Tuning a helical minibinder against a NifU N-terminal domain

The surface covered by this binder combines a stretch of β-sheet, the loops beside it and neighbouring helices. It belongs to the target, a NIF system FeS cluster assembly NifU N-terminal domain-containing protein. The binder is a 72-residue miniprotein with three helices.

Target sequence: MYTEKVLDHFQHPRNVGELKDANGVGMVGNAKCGDIMQMFIKVNDDEIIEDVSFKTFGCGAAVATSSMATEMIKGKSVDDALKLSNAAVVEALEGLPPQKLHCSVLAEEAVKAAVEDYRKKKAEKAGEDCTETK

Starting binder: PSESELSREEIERVLMRKLINSVQEMLEALRERNGGRLTEEDRRSLREFVEWKRRVYADFMRNPERVRKFLQ

Structure prediction before any mutation:
């Protein structure tokens, strides 16, 4: 059923919780299964994700893939984090049952949403600074 | 009133059912791994998992409109 890696990340999820100083927040869901995931990232001035956390109402596969994905992107640049594929996360977990693969897509989507939120907020701040100097 | 929107009470029921289902899934997976027995470490981790899910539930219920569109 689940591999030992999946069970480890389901039973002992890494990076759970919220970051109060997050500067990128993504929230995604899948209406079919009703899974919901929220990811928080803290990106530093070098464009490196220095911290990450997540919350989810998801199945064991969703919990485990989010746990693994957040471990894989911590310490990476935002550009490198965007290259994270669902397939790479599943491979790191040593597989998922075929019927659970769709639940695992949320981790990849959450990374994209969080990075997009970070970039949007950064662009808005840059635009506000220009407007305020006028 | 908009009849397409879940009420707060309906959101509570759906999120609580998801919480219970995830705890049941964890319990079943742990029992399957150990041939029906839970170790003391398994019991501790299950309590921590339940506590985490309770905190996630409370957080989302502070602003349930954030999750409404994912539950319909």
């Amino acid at each position: 059923m689940y591999t030992e890696k999946v069970l480890d990340h389901f039973q002992h999820p890494r990076n759970v919780g919220e970051l109060k100083d997050a500067n990128g927040v993504g929230m995604v869901g899948n209406a079919k299964c009703g899974d919901i995931m929220q990811m928080f990232i803290k990106v530093n001035d070098d464009e490196i994700i220095e911290d990450v956390s997540f919350k989810t109402f998801g199945c064991g596969a969703a919990v485990a893939t989010s746990s693994m994905a957040t471990e894989m992107i911590k310490g990476k640049s935002v550009d490198d984090a965007l290259k994270l594929s669902n397939a790479a996360v599943v491979e790191a977990l040593e597989g998922l049952p075929p019927q659970k693969l769709h639940c695992s897509v949320l981790a990849e989507e959450a990374v994209k949403a969080a990075v997009e939120d970070y970039r949007k907020k950064k662009a808005e701040k840059a635009g506000e600074d220009c407007t305020e100097t006028k | 009133p908009s009849e397409s929107e879940l009420s707060r009470e309906e959101i509570e029921r759906v999120l609580m059912r998801k919480l219970i289902n995830s705890v049941q899934e964890m319990l079943e997976a742990l029992r399957e791994r150990n041939g029906g027995r839970l170790t003391e470490e398994d019991r501790r981790s299950l309590r921590e998992f339940v506590e985490w899910k309770r905190r996630v539930y409370a957080d989302f219920m502070r602003n349930p409109e954030r999750v409404r569109k994912f539950l319909q």

At the outset, the binder's first two helices lie over target Phe10, Gln11 and Phe57, while its third covers target Met27, Val28, Gly29 and Ile36. Each mutant is made from the current lead and compared with it. All structures and outcomes here come from computer prediction, and none has been confirmed by experiment.

The first mutant combines D42Y and F70M and is predicted to bind far more weakly. Binder Asp42 hydrogen bonds to target Gln11, which the bulkier tyrosine only grazes. Binder Met70 keeps the partners of the phenylalanine, but nearby Val67 loses touch with target Met27 and Ile36. Either edit could be responsible, and both are discarded.

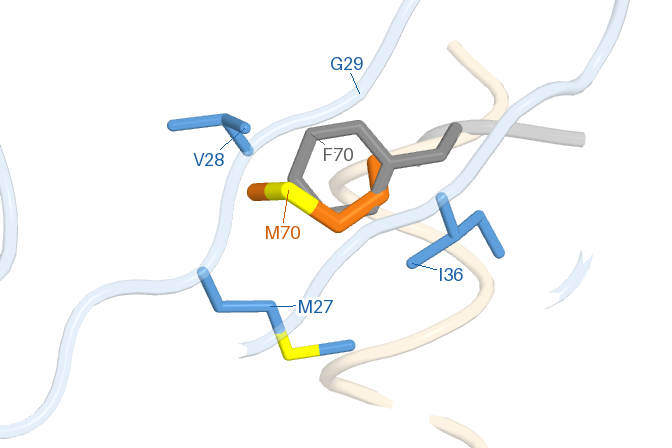
F70M beside target Met27, Val28, Gly29 and Ile36, with the old side chain in gray, the new one in orange and target residues in blue. Each close-up shows one of several predicted models, with close polar atoms joined by dashes; the discussion ignores those that don't recur across predictions.

F70Y leaves predicted binding about the same. The tyrosine ring rests on the same target residues, and a hydrogen bond forms to the backbone of target Met27. A new hydrogen bond often just replaces one to water, which may be why it brings no gain. The starting design remains the lead.

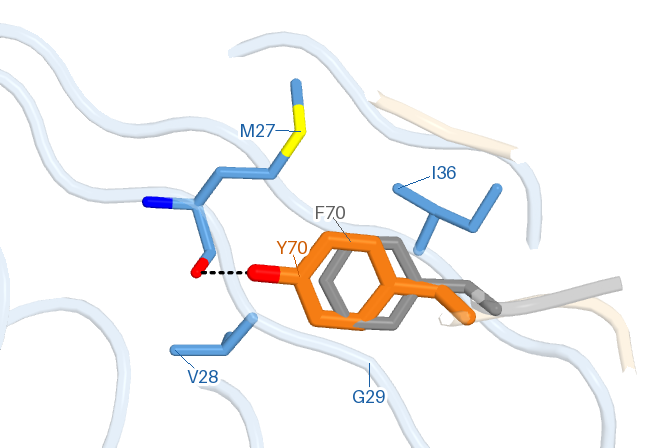
F70Y beside target Met27, Val28, Gly29 and Ile36.

V56L comes out level in the prediction. Leucine, one carbon larger than valine, touches the same target residues, Lys55 and Phe57. Meanwhile binder Trp52 loses contact with target Thr56, and binder Phe60 with target Gln38. The edit is not adopted here.

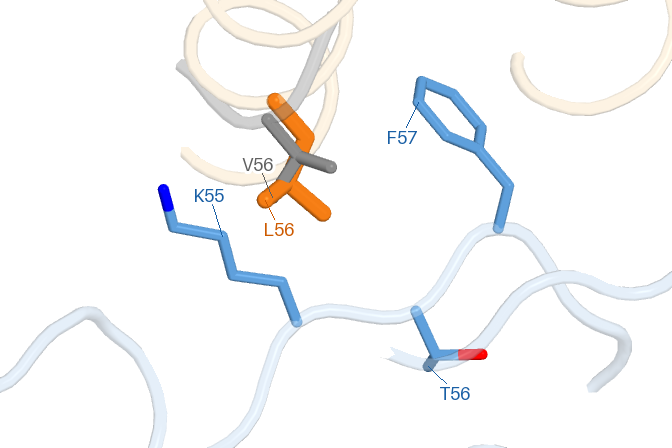
V56L with target Lys55, Thr56 and Phe57.

The mutant carrying A29Y and F49Y is predicted to bind more tightly. Binder Ala29 hardly reaches target Leu7, whereas tyrosine lies against both Leu7 and Gln11. Binder Tyr49 keeps the contact with target Phe10, and binder Ser22 and Lys53 gain hydrogen bonds to the backbone of target Gly58. Fuller coverage of the helix or better seating against the loop could explain the gain, and this pair alone cannot separate them. Both edits enter the lead.

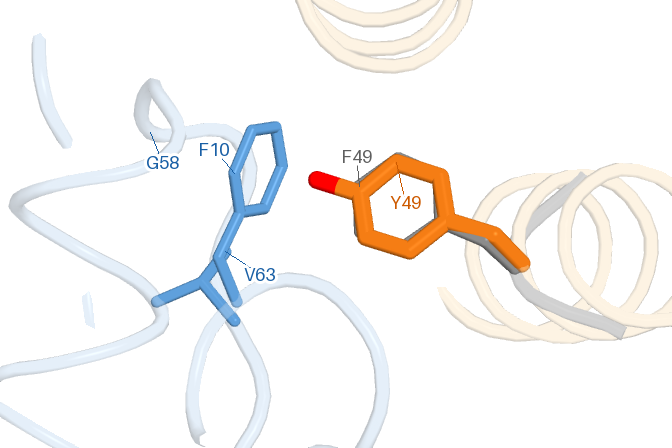
F49Y with target Phe10, Gly58 and Val63.

With K53Q and F70W, predicted binding is stronger. Binder Gln53 keeps the lysine's hydrogen bonds to the backbone of target Thr56 and Gly58 and adds contact with target Phe57. A neutral amide can both donate and accept hydrogen bonds and is easier to bury than a charge, so it plausibly suits this exposed backbone. Binder Trp70 stays on target Met27, Val28 and Gly29 but leaves Ile36, and binder Lys18 gains a salt bridge to target Asp35. The edits are carried forward together.

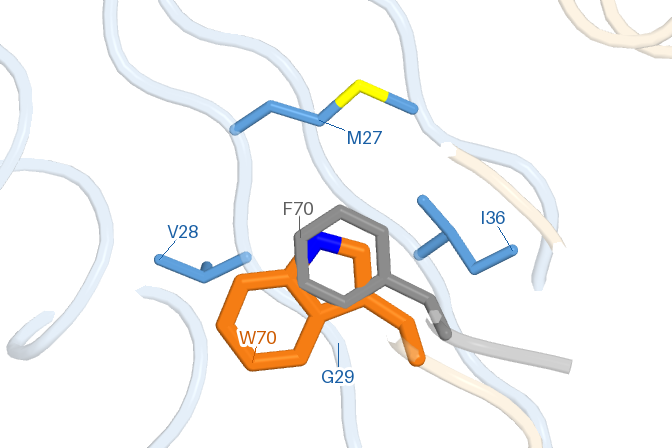
F70W beside target Met27, Val28, Gly29 and Ile36.

E25Q with L30F makes no appreciable difference to the prediction. At binder position 25, a salt bridge to target Lys100 becomes a hydrogen bond, and position 30 trades target Leu7 for Phe10. Each contact gives way to a related one, suggesting that the negative charge is dispensable. The current lead stands.

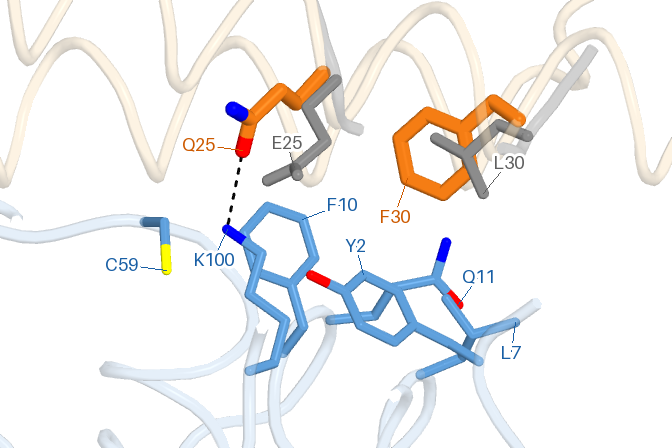
E25Q and L30F with target residues including Leu7, Phe10 and Lys100.

Q53D with R66F yields a much poorer predicted binder. Binder Asp53 loses the backbone hydrogen bonds to target Thr56 and Gly58 and scarcely meets Phe57, while binder Phe66 touches target Met27 as the arginine does. Position 53 is the likelier cause, although it is not isolated. Lysine and glutamine are both long hydrogen bond donors, whereas aspartate is short and, when charged, cannot donate. Neither edit is kept.

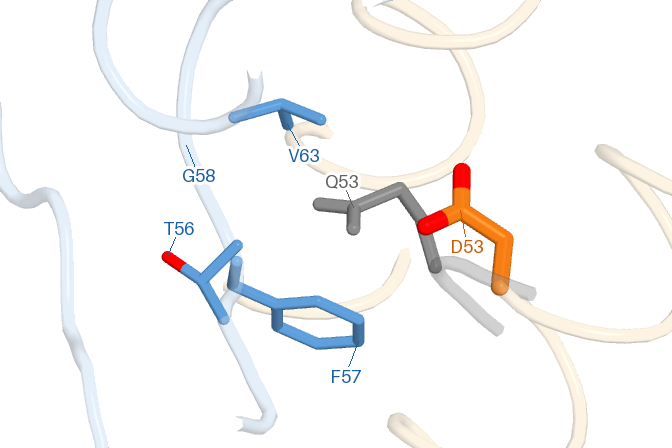
Q53D with target Thr56, Phe57, Gly58 and Val63.

V56L, now made in the current lead, is predicted to strengthen binding. The leucine reaches target Thr56 as well as Lys55 and Phe57, and binder Lys18 and Leu19 gain contacts with the target. This closer fit apparently outweighs the losses, which include the salt bridge from binder Asp59 to target Lys55. The same edit is neutral in the starting design, so its value depends on its surroundings, perhaps on Gln53 one helical turn away. Leu56 joins the lead.

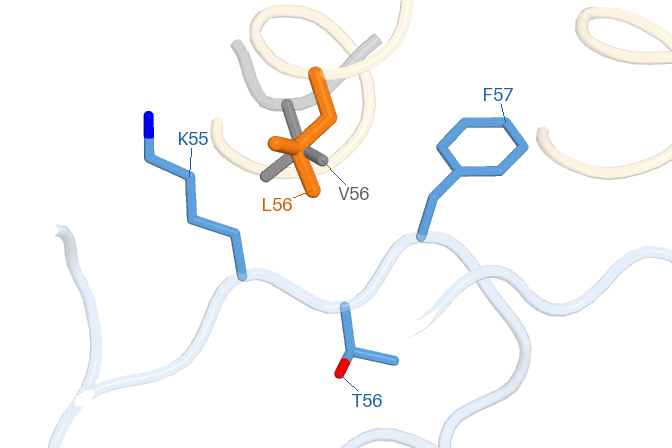
V56L against target Lys55, Thr56 and Phe57.

E48R leaves predicted binding essentially unchanged. Neither side chain makes lasting contact with the target, so the charge reversal probably has little to act on, although binder Arg44 loses a hydrogen bond to the backbone of target Gln11. The lead keeps Glu48.

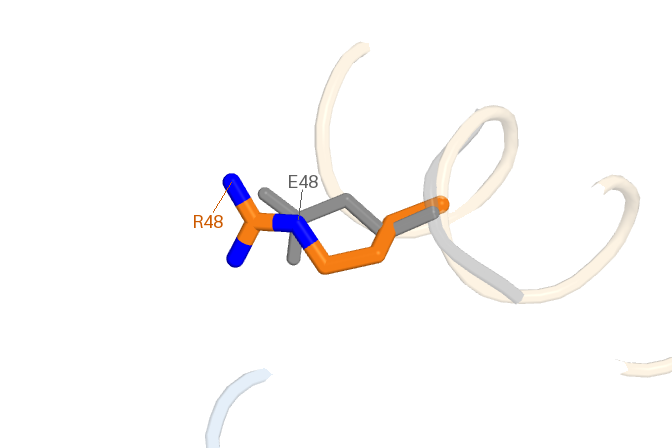
E48R, with no target residue near enough to be drawn.

The mutant with S22N and W52R is predicted to bind about as well as the current lead. Binder Asn22 touches target Gly58 and Cys59 but lacks the serine's hydrogen bond to the Cys59 backbone. Binder Trp52 sits against target Val16, Phe54, Lys55 and Val63, whereas arginine merely skims this largely hydrophobic patch. The contacts do not explain why these losses cost so little. The pair is set aside.

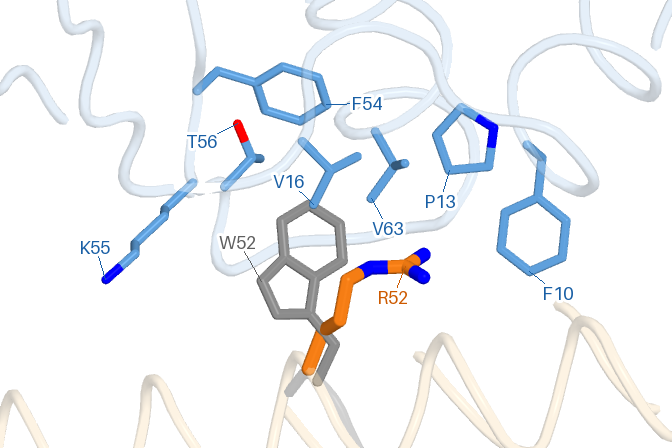
W52R with target residues including Val16, Phe54, Lys55 and Val63.

K18Y together with F60A is predicted to weaken binding greatly. Binder Lys18 runs along the target loop, hydrogen bonding to the backbone of Cys33 and pairing with the charge of Asp35. Tyrosine finds the backbone of target Ala31 instead and cannot form the salt bridge. Binder Ala60 gives up the phenylalanine's hold on target Met27, Ile36 and Phe57. Either loss could be costly, and both edits are rejected.

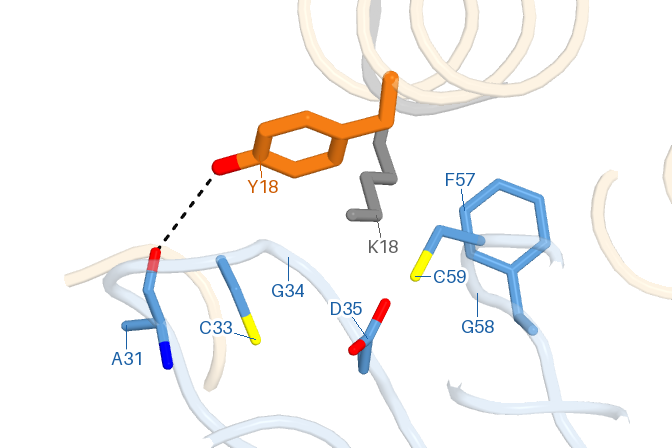
K18Y with target residues including Ala31, Cys33, Asp35 and Phe57.

Pairing K18Y with E25K gives a mutant that comes out far behind in the prediction. It cannot be placed reliably on the target, so its contacts are unknown. In the lead, binder Lys18 and Glu25 form salt bridges with target Asp35 and Lys100, respectively. The edits presumably remove both and bring a positive charge near target Lys100. K18Y is common to this setback and the previous one, which makes it suspect without isolating it. The lead is unchanged.

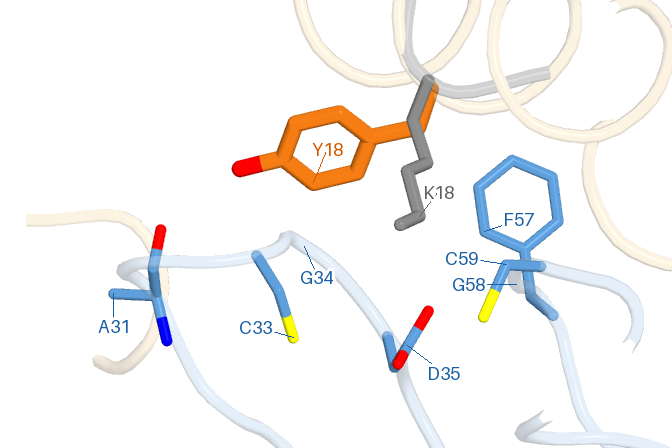
K18Y, with the mutant laid onto the earlier design's pose, near target Cys33, Gly34, Asp35 and Phe57.

D59E with F60Y has little effect on predicted binding. Binder Glu59 reaches target Lys55 for a salt bridge that the shorter aspartate lacks in the lead, and binder Tyr60 retains target Met27, Ile36 and Phe57. The ion pair may be too exposed to water to add much. Neither edit is retained.

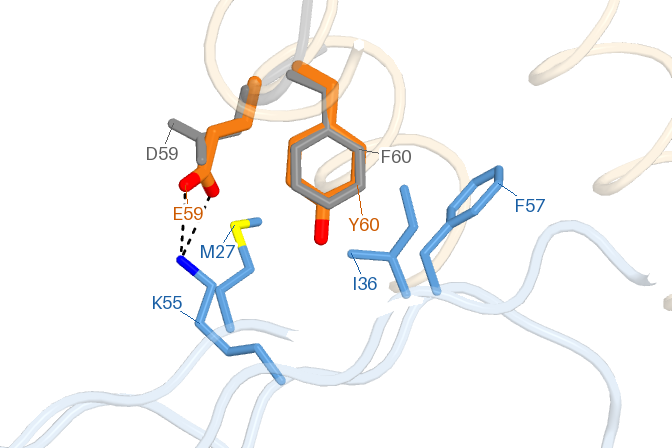
F60Y and D59E with target Met27, Ile36, Lys55 and Phe57.

F60Y alone comes out even with the current lead in the prediction. The ring covers the same hydrophobic patch, although binder Val67 slips off target Met27. The hydroxyl appears tolerated without being useful, and comparison with the previous mutant implies that D59E is also neutral. The lead keeps Phe60.

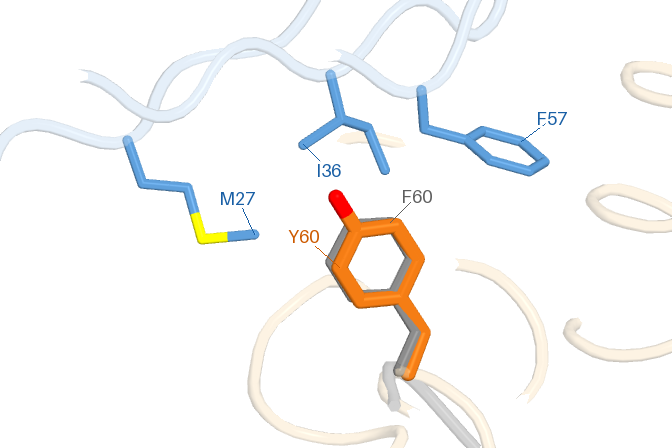
F60Y against target Met27, Ile36 and Phe57.

When F60Y is combined with W70F, predicted binding holds steady. Binder Tyr60 keeps its usual partners, while Phe70 regains target Ile36 and loses a hydrogen bond between its own backbone and that of target Ala31. Since F60Y is neutral by itself, tryptophan seems to offer little over phenylalanine, which points to K53Q as the likelier source of their earlier joint gain. The lead stays as it is.

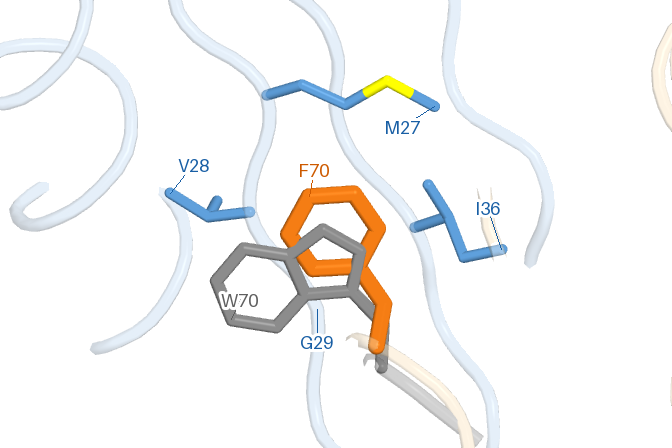
W70F beside target Met27, Val28, Gly29 and Ile36.

Y29A with F60Y gives a comparable predicted binder. In the current lead, Tyr29 lies against target Met1 and Tyr2 and hydrogen bonds to the latter's backbone. Alanine retains only the packing with target Tyr2, while binder Arg33 gains a hydrogen bond to target Gln11 and binder Tyr60 covers the same patch as before. The large ring at position 29 thus looks dispensable, indirectly favoring F49Y as the useful half of that earlier pair. This mutant is not adopted.

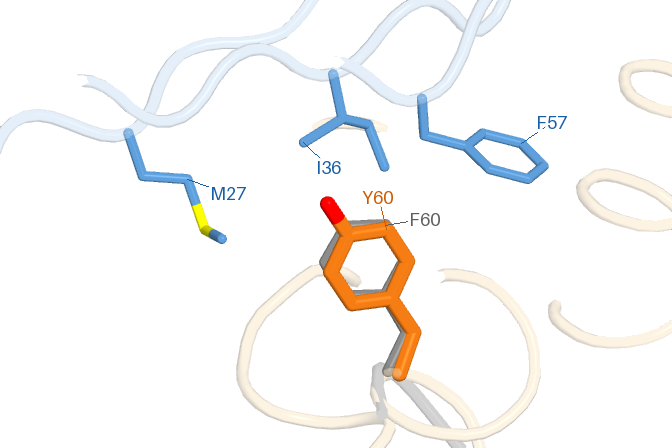
F60Y with target Met27, Ile36 and Phe57.

R31L is predicted neither to strengthen nor to weaken binding appreciably. Binder position 31 stays out of steady contact with either side chain. As with E48R, the hydrogen bond from binder Arg44 to target Gln11 disappears at no evident cost. The lead keeps Arg31.

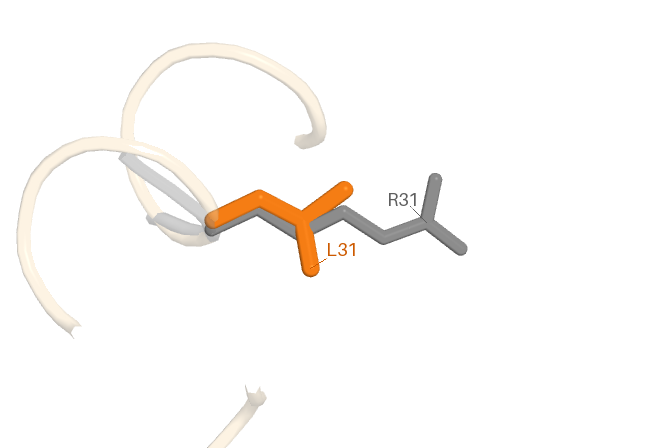
R31L, with no target residue close enough to be shown.

The best design overall carries A29Y, F49Y, K53Q, V56L and F70W. It is predicted to bind far more tightly than the starting design, and its interface is modelled with confidence.

Final binder: PSESELSREEIERVLMRKLINSVQEMLEYLRERNGGRLTEEDRRSLREYVEWQRRLYADFMRNPERVRKWLQ

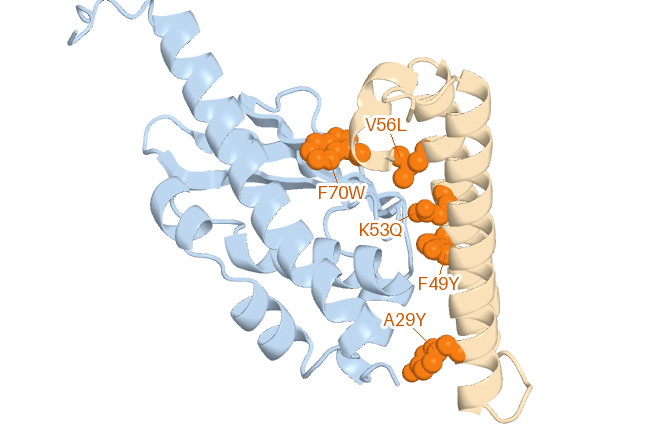
The whole final complex, with the target in pale blue, the binder in pale orange and side chains that differ from the start as orange spheres.

The predictions favor a binder that fits closely around target Phe57 and satisfies the exposed backbone on either side of it. Binder position 53 appears to need a long hydrogen bond donor for target Thr56 and Gly58, with glutamine the best candidate seen. Binder Tyr49 also bonds to the backbone of target Gly58 in the final model while touching Phe10 and Val63. In that setting, leucine is favored over valine at binder position 56, the only gain traced to a single edit.

Around this core, the predictions favor lysine at binder position 18 for target Cys33 and Asp35, phenylalanine or tyrosine at 60 for target Met27, Ile36 and Phe57, and an aromatic ring at 70 over the neighbouring strand. They also support keeping binder Asp42 opposite target Gln11, and glutamate or glutamine at binder position 25 opposite target Lys100. Binder positions 31 and 48 offer no gain with the residues tried. The changes to avoid, each seen only alongside another edit, are a short acid at binder position 53, tyrosine at 18 or 42, a positive charge at 25, and loss of the ring at 60 or 70.